Variants of a minibinder against a glyoxalase-like domain-containing protein

The target is a glyoxalase-like domain-containing protein from Mycobacteriaceae.

Target sequence: MTFESMGITVDCGAETVDVLAEFWSATLGYVKLLPSLIIDPDGVQPRIAFLAVPEPKTVKNRWHLDLYVDHLDELGAEIDRVTTLGATKVRDYDEVSHGFTNTFAVMLDPAGNEFCVCAPHMPVASPSDG

Starting binder sequence: SAAIRQIINFIENNKNPVAIIAGAFGRYGDDPAALQEFMRKRGVDLNDADFAEIYAGLRELHRRIEERKRRQ

Nothing here is measured; all structures and outcomes are computed predictions.

When I8F and G57W are modeled together, the complex is greatly destabilized relative to the starting design, which serves as the parent. There, binder Ile8 in helix 1 rests against target Leu37 and Arg47, while binder Gly57 in helix 4 grazes the target strand at Val31, Lys32 and Leu33. The variant cannot be placed reliably on the target. Either new ring could crowd the interface, and neither edit is kept.

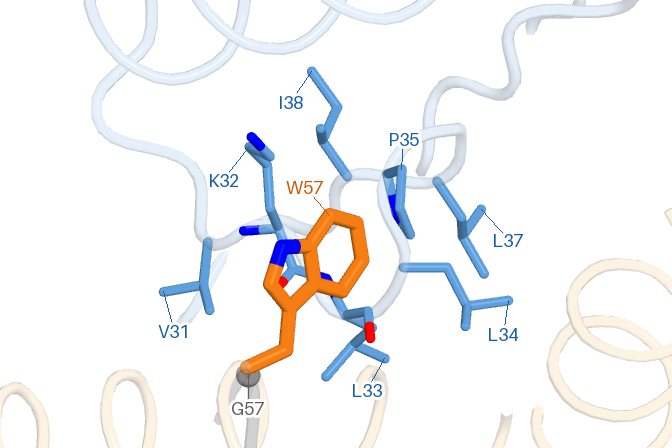
G57W overlaid on the parent's pose, with the old residue in gray, the new side chain in orange and target residues, including Val31, Lys32 and Leu33, in blue. Each close-up shows one of several predicted models, with close polar atoms joined by dashes; the description keeps to bonds found in a majority of the models.

Versus the parent, the L61E design is predicted to be a much weaker binder. Binder Leu61 in helix 4 lies against target Val31 and Pro41, and with glutamate there the binding mode becomes uncertain. Burying a carboxylate against these nonpolar side chains is probably costly. The parent stands.

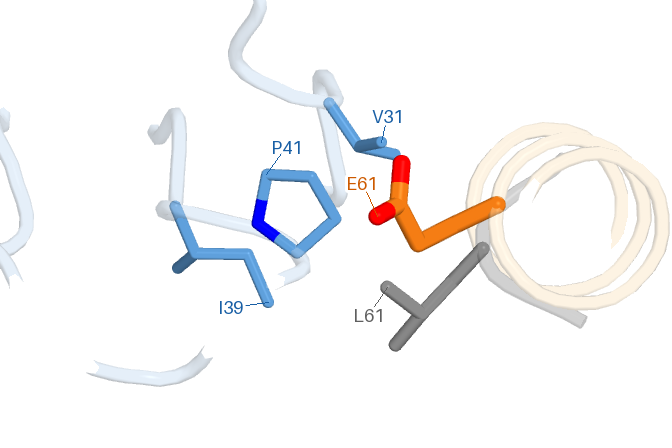
L61E overlaid on the parent's pose, with target Val31, Ile39 and Pro41.

The I21M design is expected to bind more tightly than the parent. Binder Ile21 in helix 2 has no consistent partner on the target, whereas the longer, unbranched methionine reaches target Leu33. Helix 4 also gains contacts, with binder Ile54, Leu58 and Leu61 meeting target Leu34, Leu33 and Ile39, respectively. Fuller burial of the hydrophobic strands is a plausible cause. This design becomes the parent.

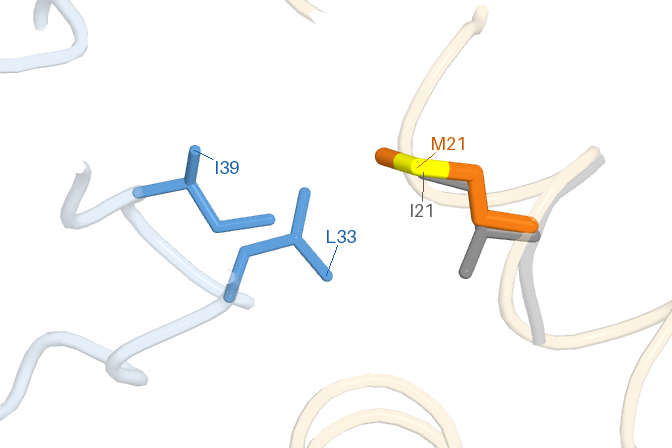
I21M with target Leu33 and Ile39.

The I4L edit is roughly neutral with respect to predicted affinity. Binder Ile4 in helix 1 touches target Ser36 and Leu37, while leucine keeps Leu37 and exchanges Ser36 for Leu34. The two equally sized side chains seem to cover this patch about equally well, and the edit is not carried forward.

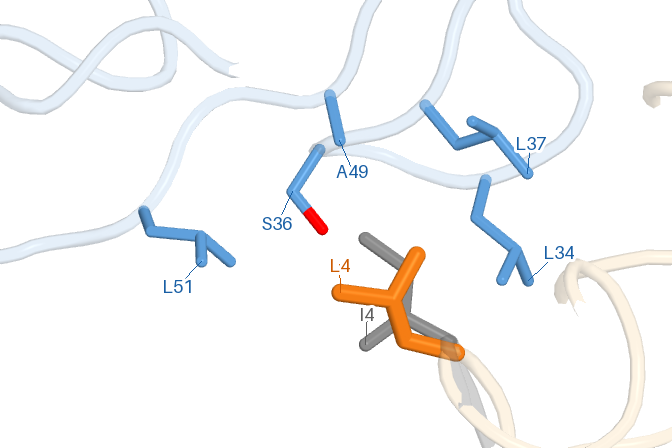
I4L with target Leu34, Ser36 and Leu37.

In the next design, E53D raises predicted binding. Binder residue 53 in helix 4 sits against target Pro35 as either glutamate or aspartate, and binder Ile4 loses its contact with target Ser36. The edit keeps the charge and shortens the side chain by one methylene, but the contacts do not explain the gain. Asp53 joins Met21 in the parent.

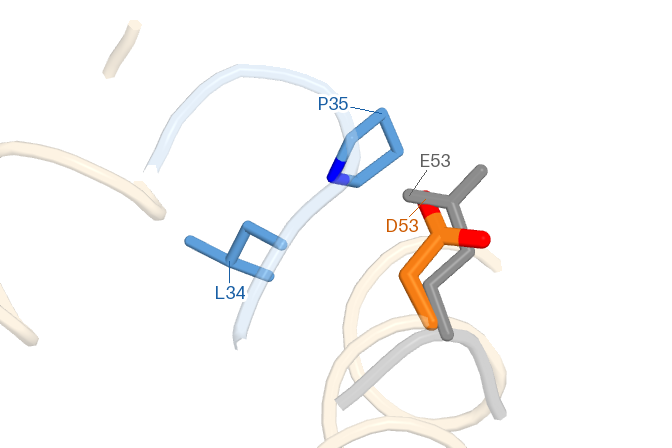
E53D with target Leu34 and Pro35.

When I7Y and R64Y are modeled together, the complex is strongly destabilized. In the parent, binder Ile7 in helix 1 nestles against target Leu34 and Leu37. Binder Arg64 in helix 4 leans on target Val31 and hydrogen-bonds to the backbone of target Gly29. No dependable arrangement emerges for the variant. Tyrosine may be too bulky at position 7, or unable to replace the hydrogen bond at 64. Both edits are dropped.

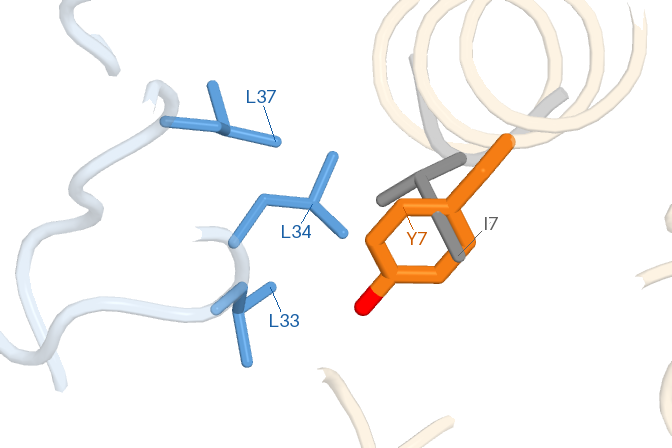
I7Y with target Leu33, Leu34 and Leu37.

Compared with the parent, the design carrying I4S and G57W is predicted to be by far the weaker binder. Its placement is too uncertain to assign contacts. Serine offers little of the nonpolar surface that binder Ile4 presents to target Leu34, and tryptophan adds bulk where binder Gly57 skims the target strand. Either could be responsible, and the parent is unchanged.

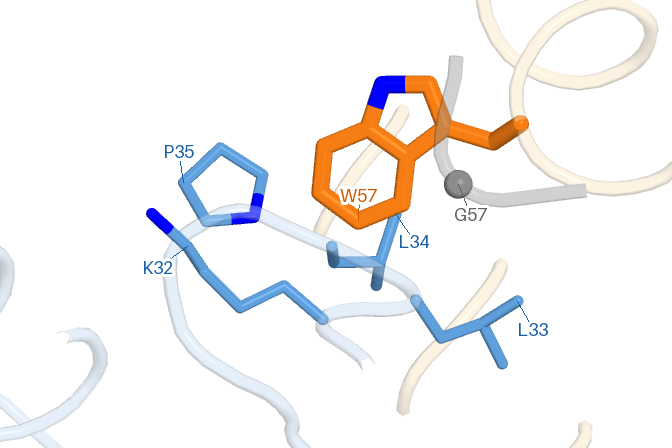
G57W with target Lys32, Leu33, Leu34 and Pro35.

The design combining I7V and I65V is expected to bind more tightly than the parent. Binder Val7 keeps isoleucine's contacts with target Leu34 and Leu37, and binder residue 65 in helix 4 only brushes target Pro41 before and after. Binder Ile4 picks up target Ser36 and Leu37, while binder Arg64 loses target Val31. A smaller residue 7 may let helix 1 settle closer, although neither edit is tested alone. Both enter the parent.

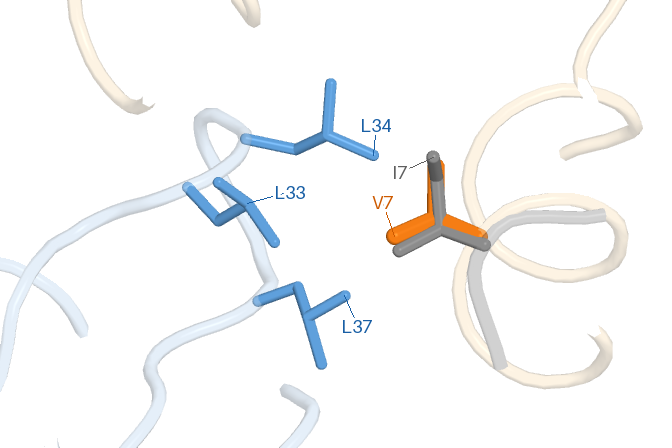
I7V with target Leu33, Leu34 and Leu37.

Together, V7F, E12M and E60G sharply reduce predicted affinity. In the parent, binder Val7 contacts target Leu34 and Leu37, binder Glu12 forms a hydrogen bond to target Ser5 and a salt bridge with target Arg47, and binder Glu60 lies on target Val31. The variant has no well-defined binding mode. Crowding at position 7, loss of the polar pairing at 12 and removal of the side chain at 60 could all contribute. None is kept.

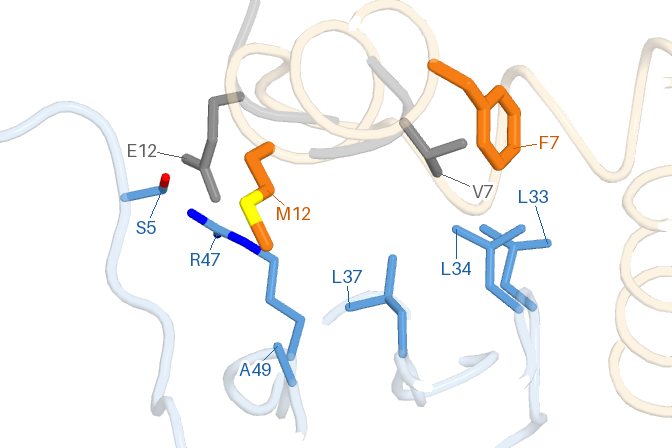
E12M and V7F with target Ser5, Leu34, Leu37 and Arg47.

On the current parent, I4L keeps predicted binding about steady. Binder Ile4 contacts target Ser36 and Leu37, and leucine retains only Leu37, which suggests that the serine contact matters little. The parent keeps isoleucine.

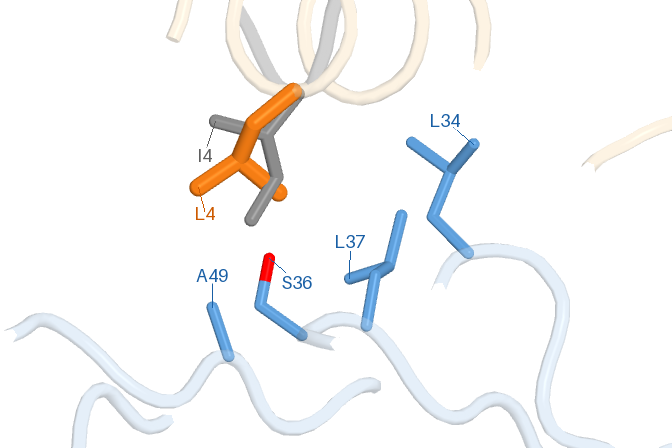
I4L with target Leu34, Ser36, Leu37 and Ala49.

When L61R is modeled, the complex is destabilized. Like leucine, binder Arg61 lies against target Val31 and Pro41, and it adds a hydrogen bond to the Pro41 backbone. However, binder Arg68 loses its own bond to that backbone, and binder Glu60 and Arg64 part from target Val31 and Pro41, respectively. New contacts elsewhere with target Leu34 and Gly43 evidently do not compensate. A long, charged side chain seems ill suited to this nonpolar site, so leucine stays.

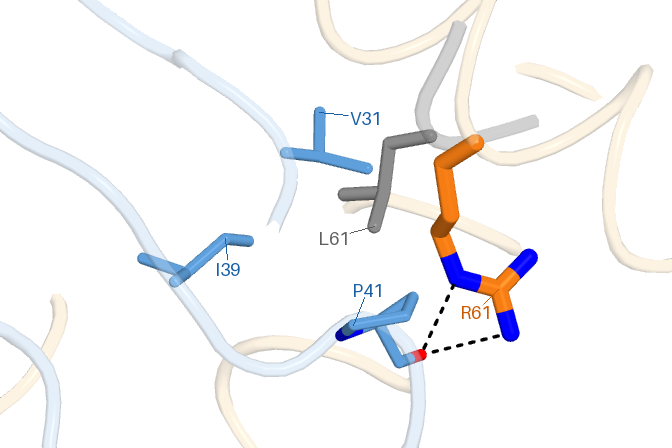
L61R with target Val31, Ile39 and Pro41.

Versus the parent, the V7L design is predicted to be the weaker binder. Binder Leu7 still meets target Leu34 and Leu37, but binder Ile54 loses target Leu33 and Leu34, and binder Leu58 loses target Leu33. Leucine is larger than valine and branches farther from the backbone, which may hold helix 4 off the strand. Valine is retained.

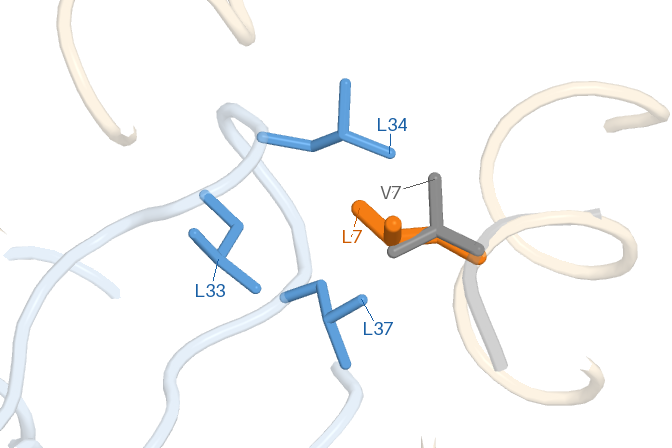
V7L with target Leu33, Leu34 and Leu37.

The G57F design is expected to bind far less tightly than the parent. Binder Gly57 passes just over target Val31, Lys32 and Leu33, and with phenylalanine there the binder finds no convincing position. This single edit agrees with both designs containing G57W, suggesting that there is no room for a ring between helix and strand. Glycine stays.

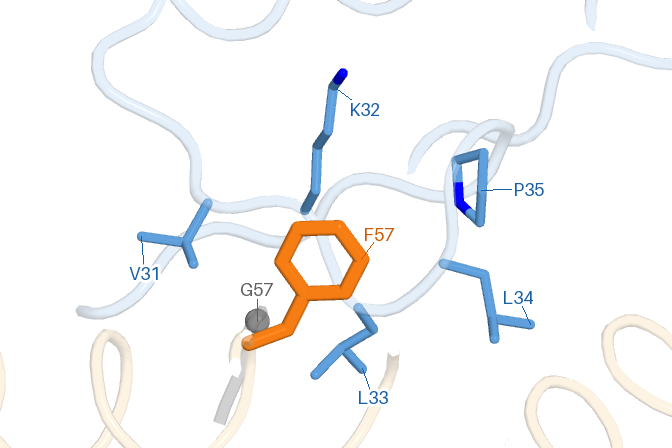
G57F with target Val31, Lys32 and Leu33.

In combination, M21L, M39F and I54K greatly reduce predicted affinity. Binder Met21 rests on target Leu33, whereas leucine only grazes target Leu33 and Ile39. Binder residue 39 in helix 3 makes no lasting target contact in either form. Binder Lys54 gives up isoleucine's hold on target Leu33 and Leu34, and binder Asp53 loses target Pro35. A charge facing two leucines is a plausible cause, though it is not isolated. The parent stands.

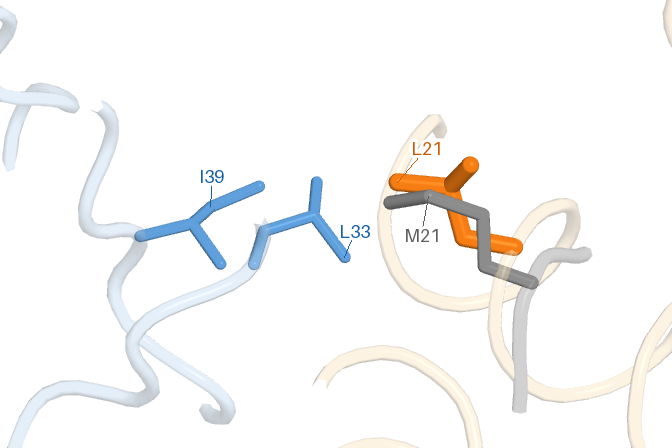
M21L with target Leu33 and Ile39.

In the next design, L61F lowers predicted binding by a wide margin. Binder Phe61 keeps leucine's contacts with target Val31 and Pro41 and also reaches target Ile39, but binder Arg68 loses its hydrogen bond to the target Pro41 backbone. The rigid ring may displace the end of helix 4, so shape appears to matter here as well as hydrophobicity. The edit is dropped.

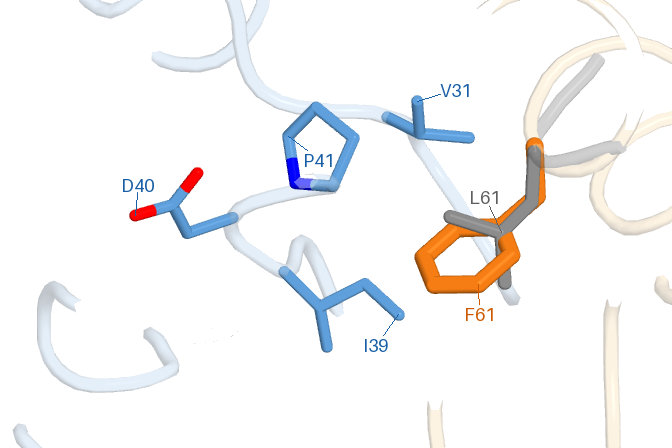
L61F with target Val31, Ile39, Asp40 and Pro41.

When I11L, M21L and I54F are modeled together, the complex is stabilized. Binder Ile11 in helix 1 sits against target Ile39, whereas leucine only brushes target Leu33, Leu37, Ile39 and Arg47. Binder Leu21 keeps target Leu33, and binder Phe54 keeps target Leu33 and Leu34. Binder Ile4, Leu58 and Arg68 lose their contacts with target Ser36, Leu33 and the Pro41 backbone, respectively. Phenylalanine may cover the two leucines more fully, but the contacts do not explain the gain, and no single edit can be credited. All three are kept.

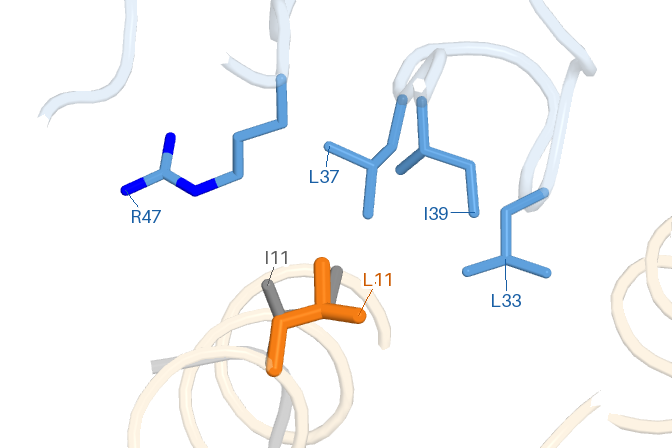
I11L with target Leu33, Leu37, Ile39 and Arg47.

This design is the best overall and is predicted to bind far better than the start, from which it differs by I7V, I11L, I21L, E53D, I54F and I65V.

Final binder sequence: SAAIRQVINFLENNKNPVAILAGAFGRYGDDPAALQEFMRKRGVDLNDADFADFYAGLRELHRRVEERKRRQ

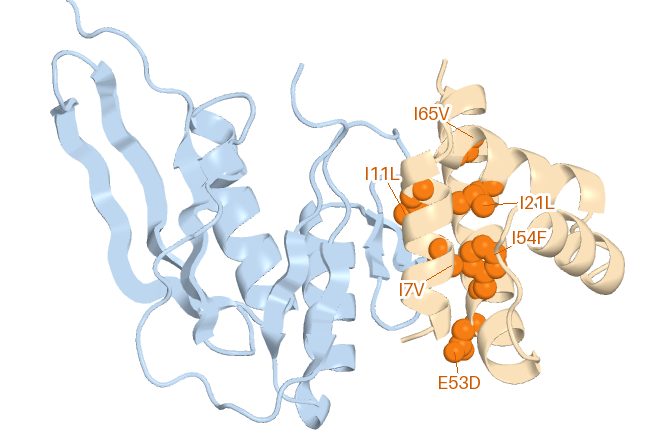
The final complex, with the target in pale blue, the binder in pale orange and side chains that differ from the start as orange spheres.

The predictions favor a binder that covers target Val31, Leu33, Leu34, Leu37, Ile39 and Pro41 with closely fitted nonpolar side chains. On the binder, this means isoleucine or leucine at position 4, a small beta-branched residue at 7, methionine or, in some combinations, leucine at 21, a hydrophobic residue such as phenylalanine at 54, glycine at 57 and leucine at 61. Binder Ile8 and Val18 complete this surface, and aspartate is preferred to glutamate at 53. The best design also retains polar links from binder Glu12 to target Ser5 and Arg47, from binder Arg64 to the target Gly29 backbone, and from binder Arg68 to target Asp42, though none is tested alone. The predictions disfavor an aromatic ring at binder position 57, a charge or phenylalanine at 61 and leucine at 7, and, on the evidence of combined edits only, aromatic residues at 7 and lysine at 54.